# Redesigning a nanobody against a LemA domain protein

Target, a LemA domain protein: MEGKEQLTRIVDLASEVRKVLVQESFFNHHPELRGVIENLASAVENLVELQQNKDENAEDRLRYVLAKMKIAHNAILQEKNAFPSH

Starting nanobody, numbered sequentially along the chain: EVQLLESGGGEVQPGGSLRLSCAASGFTFSDYLMSWYRQAPGKQREWVSIILDEDYTDYAESVKGRFTISRDNAKNTLYLQMSSLRAEDTAVYYCARPESPFGRRVTRSFKLYWGQGTLVTVKP

The two are predicted to dock like this:
Amino acid sequence: MEGKEQLTRIVDLASEVRKVLVQESFFNHHPELRGVIENLASAVENLVELQQNKDENAEDRLRYVLAKMKIAHNAILQEKNAFPSH
Amino acid sequence: EVQLLESGGGEVQPGGSLRLSCAASGFTFSDYLMSWYRQAPGKQREWVSIILDEDYTDYAESVKGRFTISRDNAKNTLYLQMSSLRAEDTAVYYCARPESPFGRRVTRSFKLYWGQGTLVTVKP
């Protein structure tokens, strides 16, 4: 019961993050960063769905979540390399 | 509407090579993570490989080093280059697409679209 409410709030926050990404002009000028945040939010949503639902394709879903995480990780590493370290 | 058509299967000797193709239509191919799966007689379908682009591919342990996934977005085609084939690679191979494009909001149910499959037989 408590965990289910917390999972619902987690999904709601992830959804709000995605909404901000499309609404704010800052993220339109930073497409690589927007992509990273979008994929991380999508990964969170997928993991909550796995927790809440018996998905006959759970292993397949996890595989696609892993892909989203790896792609976001690689993209953030490229952004790190594009900015001088101070 | 969404169509996935696998080809390139056939009979091969152990140690041989085959190249599978999957022609895709009815969707924006480049927007999707694409996968190969296989199903051997009497077994459950198992994941083989997944690709987004040249910077992201992954493989099941049983095929690493022997199979190479690739795609040509201009031709809407997914490929699987198989080498050093073994008897245990005998299966029907399927091209698969998830229901949603890469990066899109998740749906409550996760679903894959499948092709008809192409049979690969590695002779004993």
């Amino acid at each position: 019961m408590e965990g289910k409410e917390q999972l619902t709030r987690i999904v709601d926050l992830a959804s709000e993050v995605r909404k901000v990404l499309v609404q704010e002009s800052f993220f339109n000028h930073h497409p690589e960063l927007r992509g990273v945040i979008e994929n991380l939010a999508s990964a969170v949503e997928n993991l909550v769905e796995l927790q809440q639902n018996k998905d006959e394709n759970a292993e397949d879903r996890l595989r696609y979540v892993l892909a989203k995480m790896k792609i976001a990780h690689n993209a953030i590493l490229q952004e790190k390399n594009a900015f001088p370290s101070h | 509407e969404v169509q996935l058509l696998e080809s390139g299967g056939g009979e091969v000797q152990p140690g041989g090579s085959l190249r599978l193709s999957c022609a895709a239509s009815g969707f924006t191919f480049s927007d999707y993570l694409m996968s190969w799966y296989r199903q051997a007689p009497g077994k459950q379908r198992e994941w083989v490989s997944i690709i987004l682009d040249e910077d992201y591919t992954d493989y099941a342990e049983s095929v690493k080093g022997r199979f190479t996934i690739s795609r040509d977005n201009a031709k809407n085609t997914l490929y699987l280059q198989m080498s050093s084939l073994r008897a245990e690679d005998t299966a029907v191979y399927y091209c698969a697409r998830p229901e949603s494009p890469f990066g899109r909001r998740v749906t409550r149910s996760f679903k894959l679209y499948w092709g008809q499959g192409t049979l690969v037989t590695v002779k004993p």

Every structure and outcome here reflects a computational prediction of the interface, not a laboratory measurement.

## Trial 1: R105D

R105D, in CDR3, leaves predicted affinity about level with the starting design, which remains the baseline. Arg105 only grazes the target's Ser15, Arg18 and Glu45, whereas Asp105 hydrogen-bonds to its Ser42 and Asn46. However, binder Arg104 and Val106 lose their contacts with those same two residues, so gains and losses may cancel.

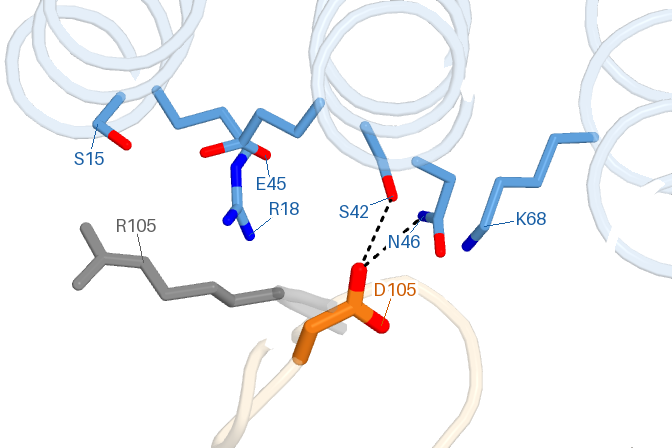
R105D, with the old side chain gray, the new one orange, and target residues including Ser42 and Asn46 blue. These views use one predicted model apiece and draw its polar contacts as dashes; only those that persist from model to model count as bonds in the text.

## Trial 2: I50E, R105D and V106P

With I50E, R105D and V106P together, predicted affinity rises, giving a new baseline. Asp105 now forms a salt bridge with target Arg18, despite lying near the like-charged Glu45. Pro106 keeps valine's contact with target Asn46 and may stiffen the loop.

In CDR2, Glu50 lies against target Arg63, whereas isoleucine met Tyr64. Binder Phe102 gains contact with that tyrosine, while binder Leu33 and Ser35 lose their contacts. No single change can take the credit.

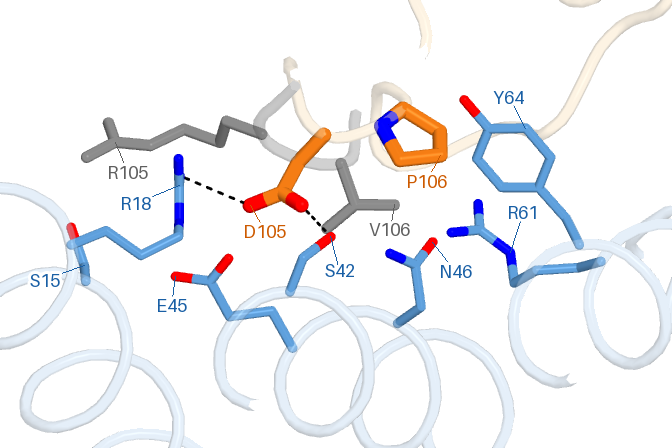
R105D and V106P near target Arg18, Glu45 and Asn46.

## Trial 3: Y56I, R108N and F110Q

The combination of Y56I, R108N and F110Q scores far below the baseline. Previously, Tyr56 covered target Ala67, Lys70 and Ile71, Phe110 rested on target Asp60, Arg61 and Tyr64, and Arg108 made a backbone hydrogen bond with Arg61. The variant cannot be placed reliably; losing two aromatic rings is a plausible cause.

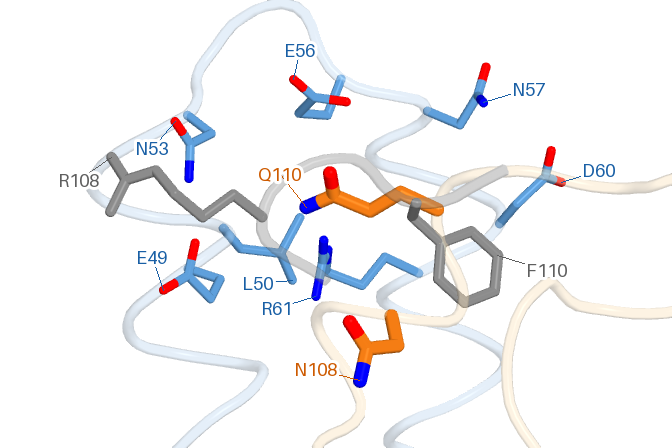
F110Q and R108N superimposed on the earlier pose, near target Asn57, Asp60 and Arg61.

## Trial 4: R108K

The predicted effect of R108K is neutral, and the baseline stands. Lysine keeps the charge but loses the backbone hydrogen bond to target Arg61, merely brushing it and Glu49. That bond appears dispensable here.

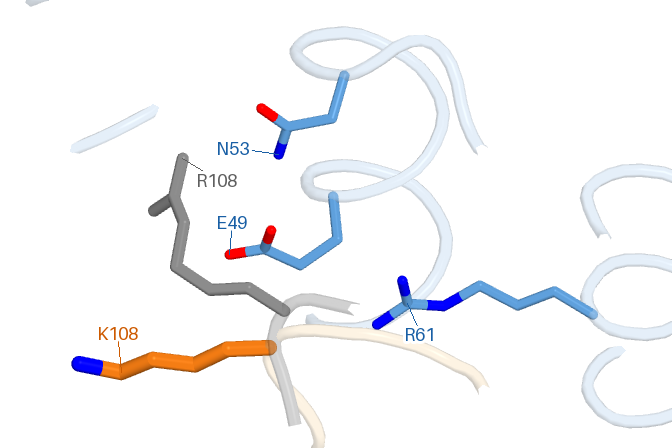
R108K beside target Glu49, Asn53 and Arg61.

## Trial 5: P98Q, S100K and G103Y

Predicted affinity falls with P98Q, S100K and G103Y. In the baseline, Pro98 sits against target Tyr64, while Ser100 and Gly103 make only glancing contacts. Three larger side chains might disturb the shape of CDR3, but no dependable binding geometry emerges to show this.

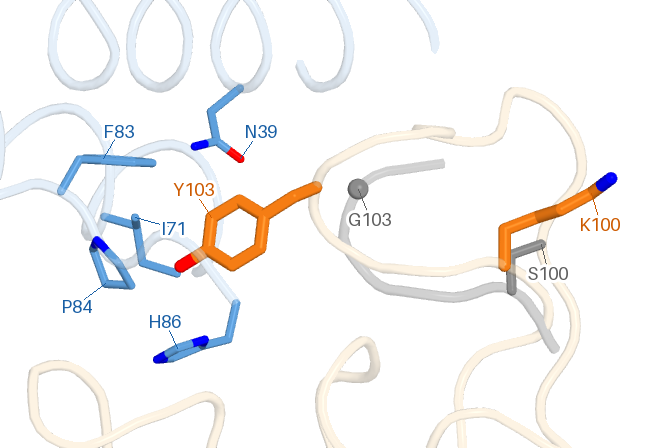
G103Y and S100K with target Asn39, Ile71 and Phe83.

## Trial 6: T107P

T107P has a negative predicted effect. Proline retains threonine's backbone hydrogen bond to target Arg61 and adds packing against Tyr64, so the contacts do not explain the loss. Two consecutive prolines may restrict the loop too much.

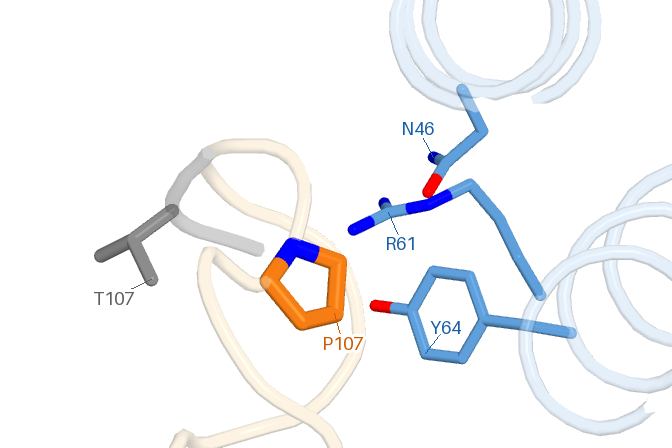
T107P among target Asn46, Arg61 and Tyr64.

## Trial 7: D105R

The reversion D105R scores about the same as the baseline, so Asp105 stays. Arginine trades the salt bridge to target Arg18 for faint contacts, but also removes a negative charge beside target Glu45, which may compensate.

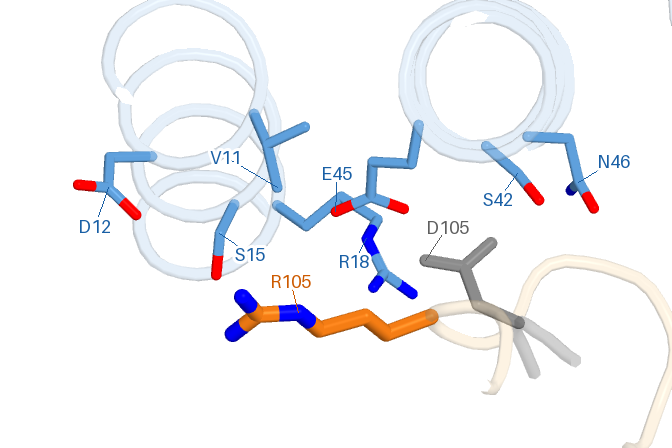
D105R near target Val11, Ser15, Arg18 and Glu45.

## Trial 8: E50Y, Y56E and P98V

Predicted affinity falls sharply with E50Y, Y56E and P98V. All three original residues lean on the target helix running through Arg63, Tyr64 and Ile71, and the variant finds no convincing placement. A carboxylate facing nonpolar Ala67 and Ile71 on that helix is one suspect, although the changes cannot be separated.

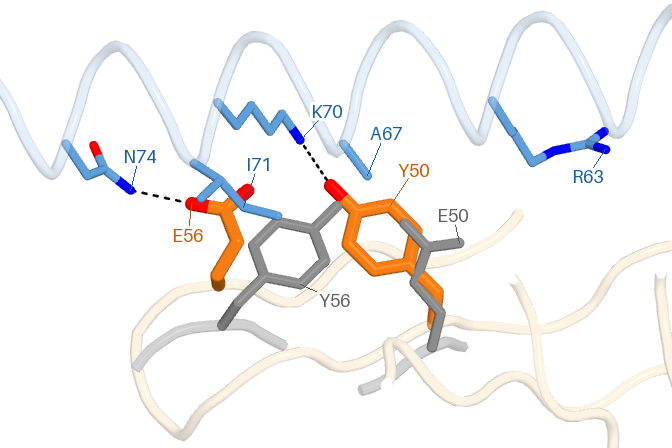
Y56E and E50Y with target Arg63, Ala67, Lys70 and Ile71.

## Trial 9: K111N

K111N makes little difference to predicted affinity and is not kept. Asparagine hydrogen-bonds to target Asn57, which lysine hardly reaches. Such a bond may gain little over the bonds to water that it replaces.

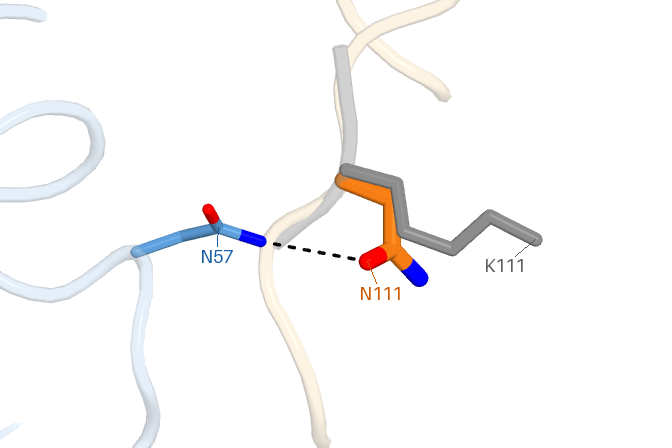
K111N beside target Asn57.

## Trial 10: S100G

S100G scores level with the baseline, which keeps its serine. Either residue only skims target Tyr64. Binder Asp105 gains a hydrogen bond to that tyrosine, without evident benefit.

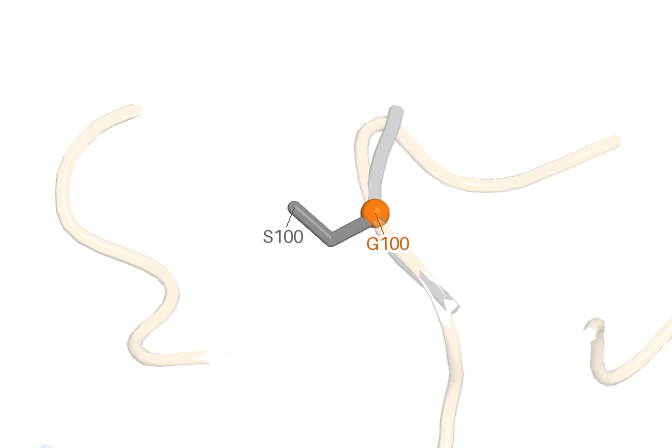
S100G, with no target residue near enough to draw.

## Trial 11: R104G

The predicted effect of R104G is positive, and it joins the baseline. Arg104 has no consistent partner, and glycine only brushes target Arg18, so direct contacts explain little. Removing a positive charge near Arg18, or freeing the backbone, may help the neighbouring residues settle.

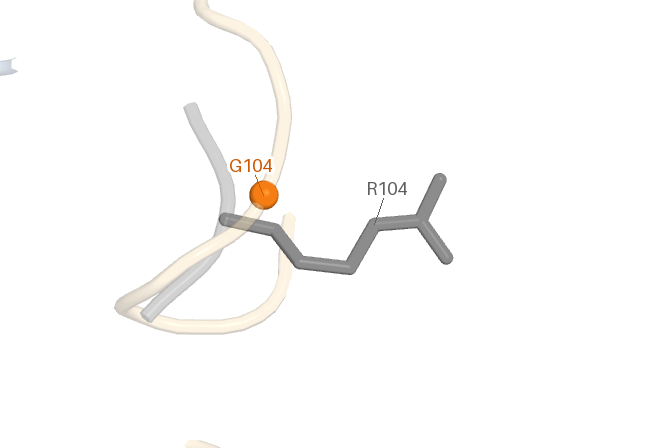
R104G, with no target residue within drawing range.

## Trial 12: D105R

On this baseline, predicted affinity falls with D105R. Asp105 now bridges to both Arg18 and Lys19 of the target, and arginine replaces those attractions with a like charge close to Arg18. This probably explains why a change that was neutral in trial 7 now carries a cost.

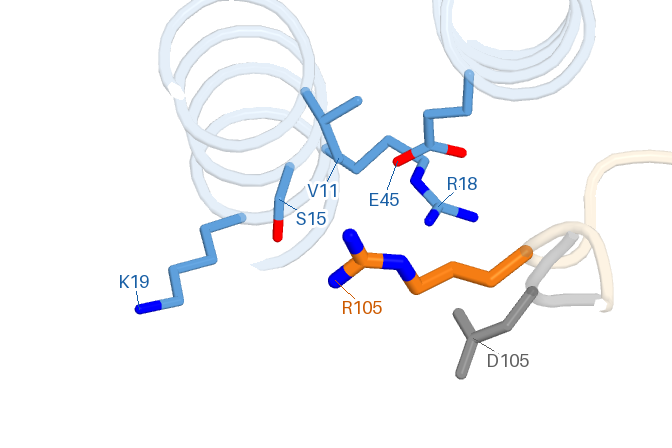
D105R near target Arg18, Lys19 and Glu45.

## Trial 13: L52Y

Predicted affinity holds steady with L52Y, and leucine is retained. Both side chains rest against target Ile71, suggesting that leucine already supplies the useful nonpolar surface.

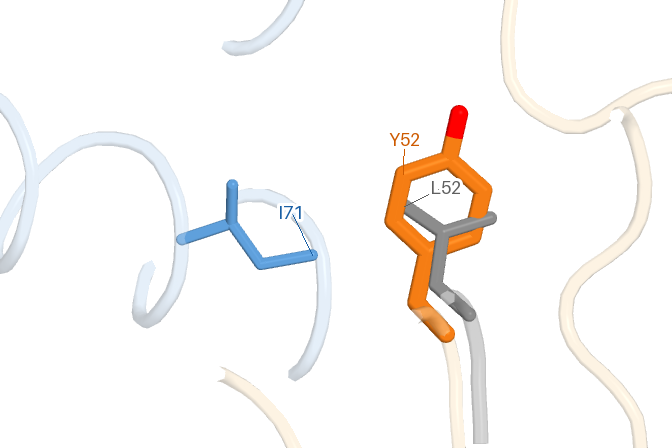
L52Y beside target Ile71.

## Trial 14: G103A, G104F and S109T

Together, G103A, G104F and S109T score below the baseline. Position 103 loses its backbone hydrogen bond to target Arg18, while Phe104 and Thr109 remain as peripheral as their predecessors. The lost bond or renewed bulk at 104 could be responsible.

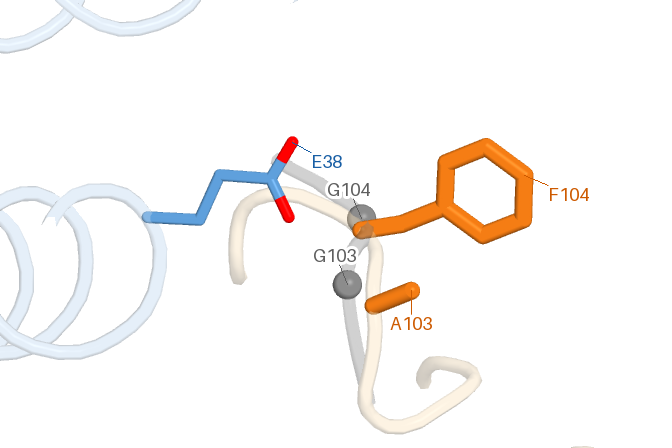
G103A and G104F with target Glu38.

## Trial 15: G103K

Predicted affinity rises with G103K, which is carried forward. Lysine preserves the backbone hydrogen bond to target Arg18 and adds a salt bridge to target Glu38. The new charge pair is the likely benefit, and the position evidently does not require glycine.

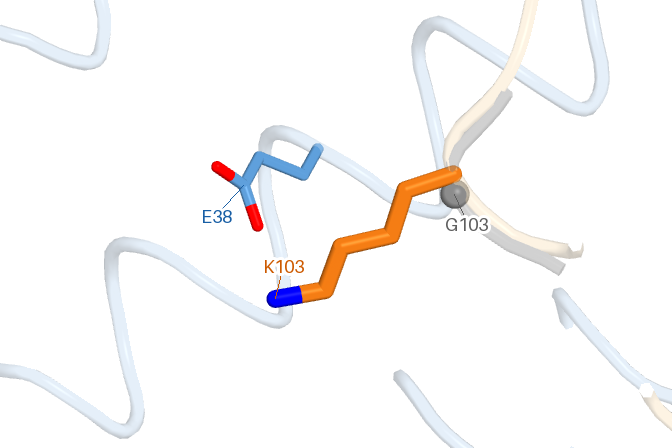
G103K beside target Glu38.

## Trial 16: E50D, K103D and F110R

E50D, K103D and F110R have a strongly negative predicted effect. Glu50 makes only marginal contact in the baseline, but Lys103 pairs with target Glu38 and Phe110 packs extensively. The variant's placement is uncertain, so repulsion from Glu38 and lost aromatic packing remain inferences.

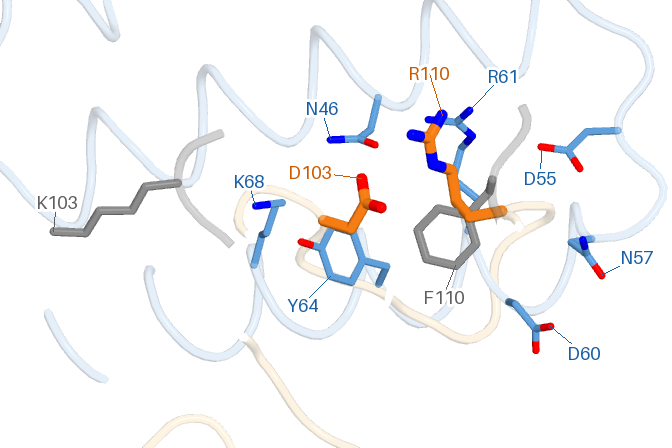
F110R and K103D superimposed on the earlier pose, with target Asp60, Arg61 and Tyr64.

## Trial 17: F110Y

F110Y scores far below the baseline. The ring still meets target Asp60, Arg61 and Tyr64, but the backbone hydrogen bonds to target Asp55 and Asn57 disappear. Further away, Lys103 loses its bond to target Arg18, and Asp105 its bridge to target Lys19. Accommodating one hydroxyl seems to shift CDR3, and new contacts from binder Pro101, Phe102 and Arg108 do not compensate.

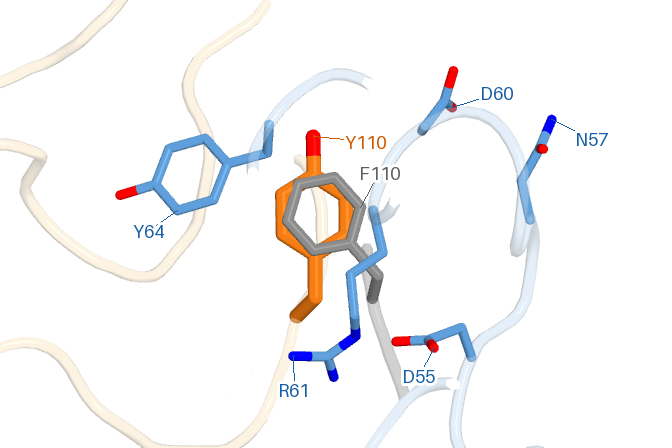
F110Y among target Asp55, Asn57, Asp60, Arg61 and Tyr64.

## Trial 18: F102E

With F102E, predicted affinity falls steeply. Phe102 nestles against target Tyr64, Lys68 and Ile71 and makes a backbone hydrogen bond with Lys68. The variant yields no trustworthy complex, suggesting that a possible charge pair with Lys68 cannot replace the ring's packing.

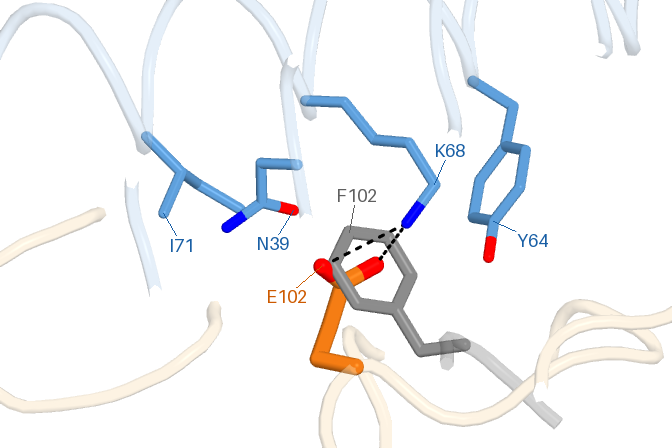
F102E with target Tyr64, Lys68 and Ile71.

## The resulting design

The best design comes from trial 15. It carries I50E, G103K, R104G, R105D and V106P and scores far above the start, with moderate confidence in its predicted interface.

Its sequence: EVQLLESGGGEVQPGGSLRLSCAASGFTFSDYLMSWYRQAPGKQREWVSEILDEDYTDYAESVKGRFTISRDNAKNTLYLQMSSLRAEDTAVYYCARPESPFKGDPTRSFKLYWGQGTLVTVKP

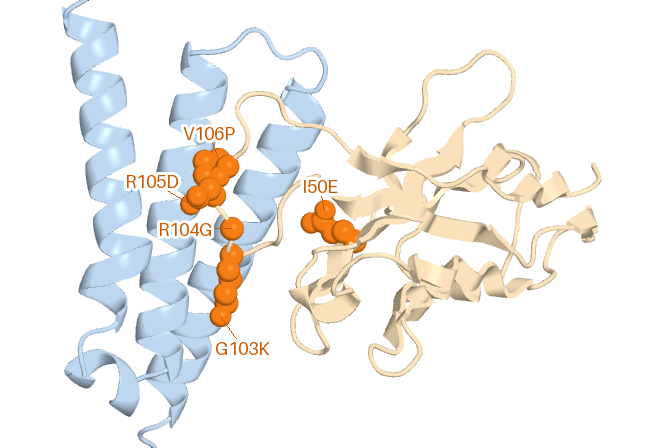
The final complex, with the target pale blue, the binder pale orange and the changed side chains as orange spheres.

## What this target wants from a binder

The predictions favor aromatic packing along the target helix from Asp60 to Ile71. The clearest cases are binder Phe102, where glutamate is very costly, and Phe110, where even tyrosine is. Tyr56 probably matters too, though it is only changed in combination. Binder Tyr37, Trp47, Pro98, Leu112 and either leucine or tyrosine at 52 complete this surface, with Asp58 pairing with target Lys70.

Alongside it, the predictions favor complementary charges in CDR3: lysine at 103 for target Glu38, and aspartate at 105 for target Arg18 and Lys19, with glycine between them. They argue against arginine at 105 in that setting, a second proline after Pro106, and polar replacements for the contacting rings. An extra peripheral hydrogen bond, as at 111, brings little predicted gain.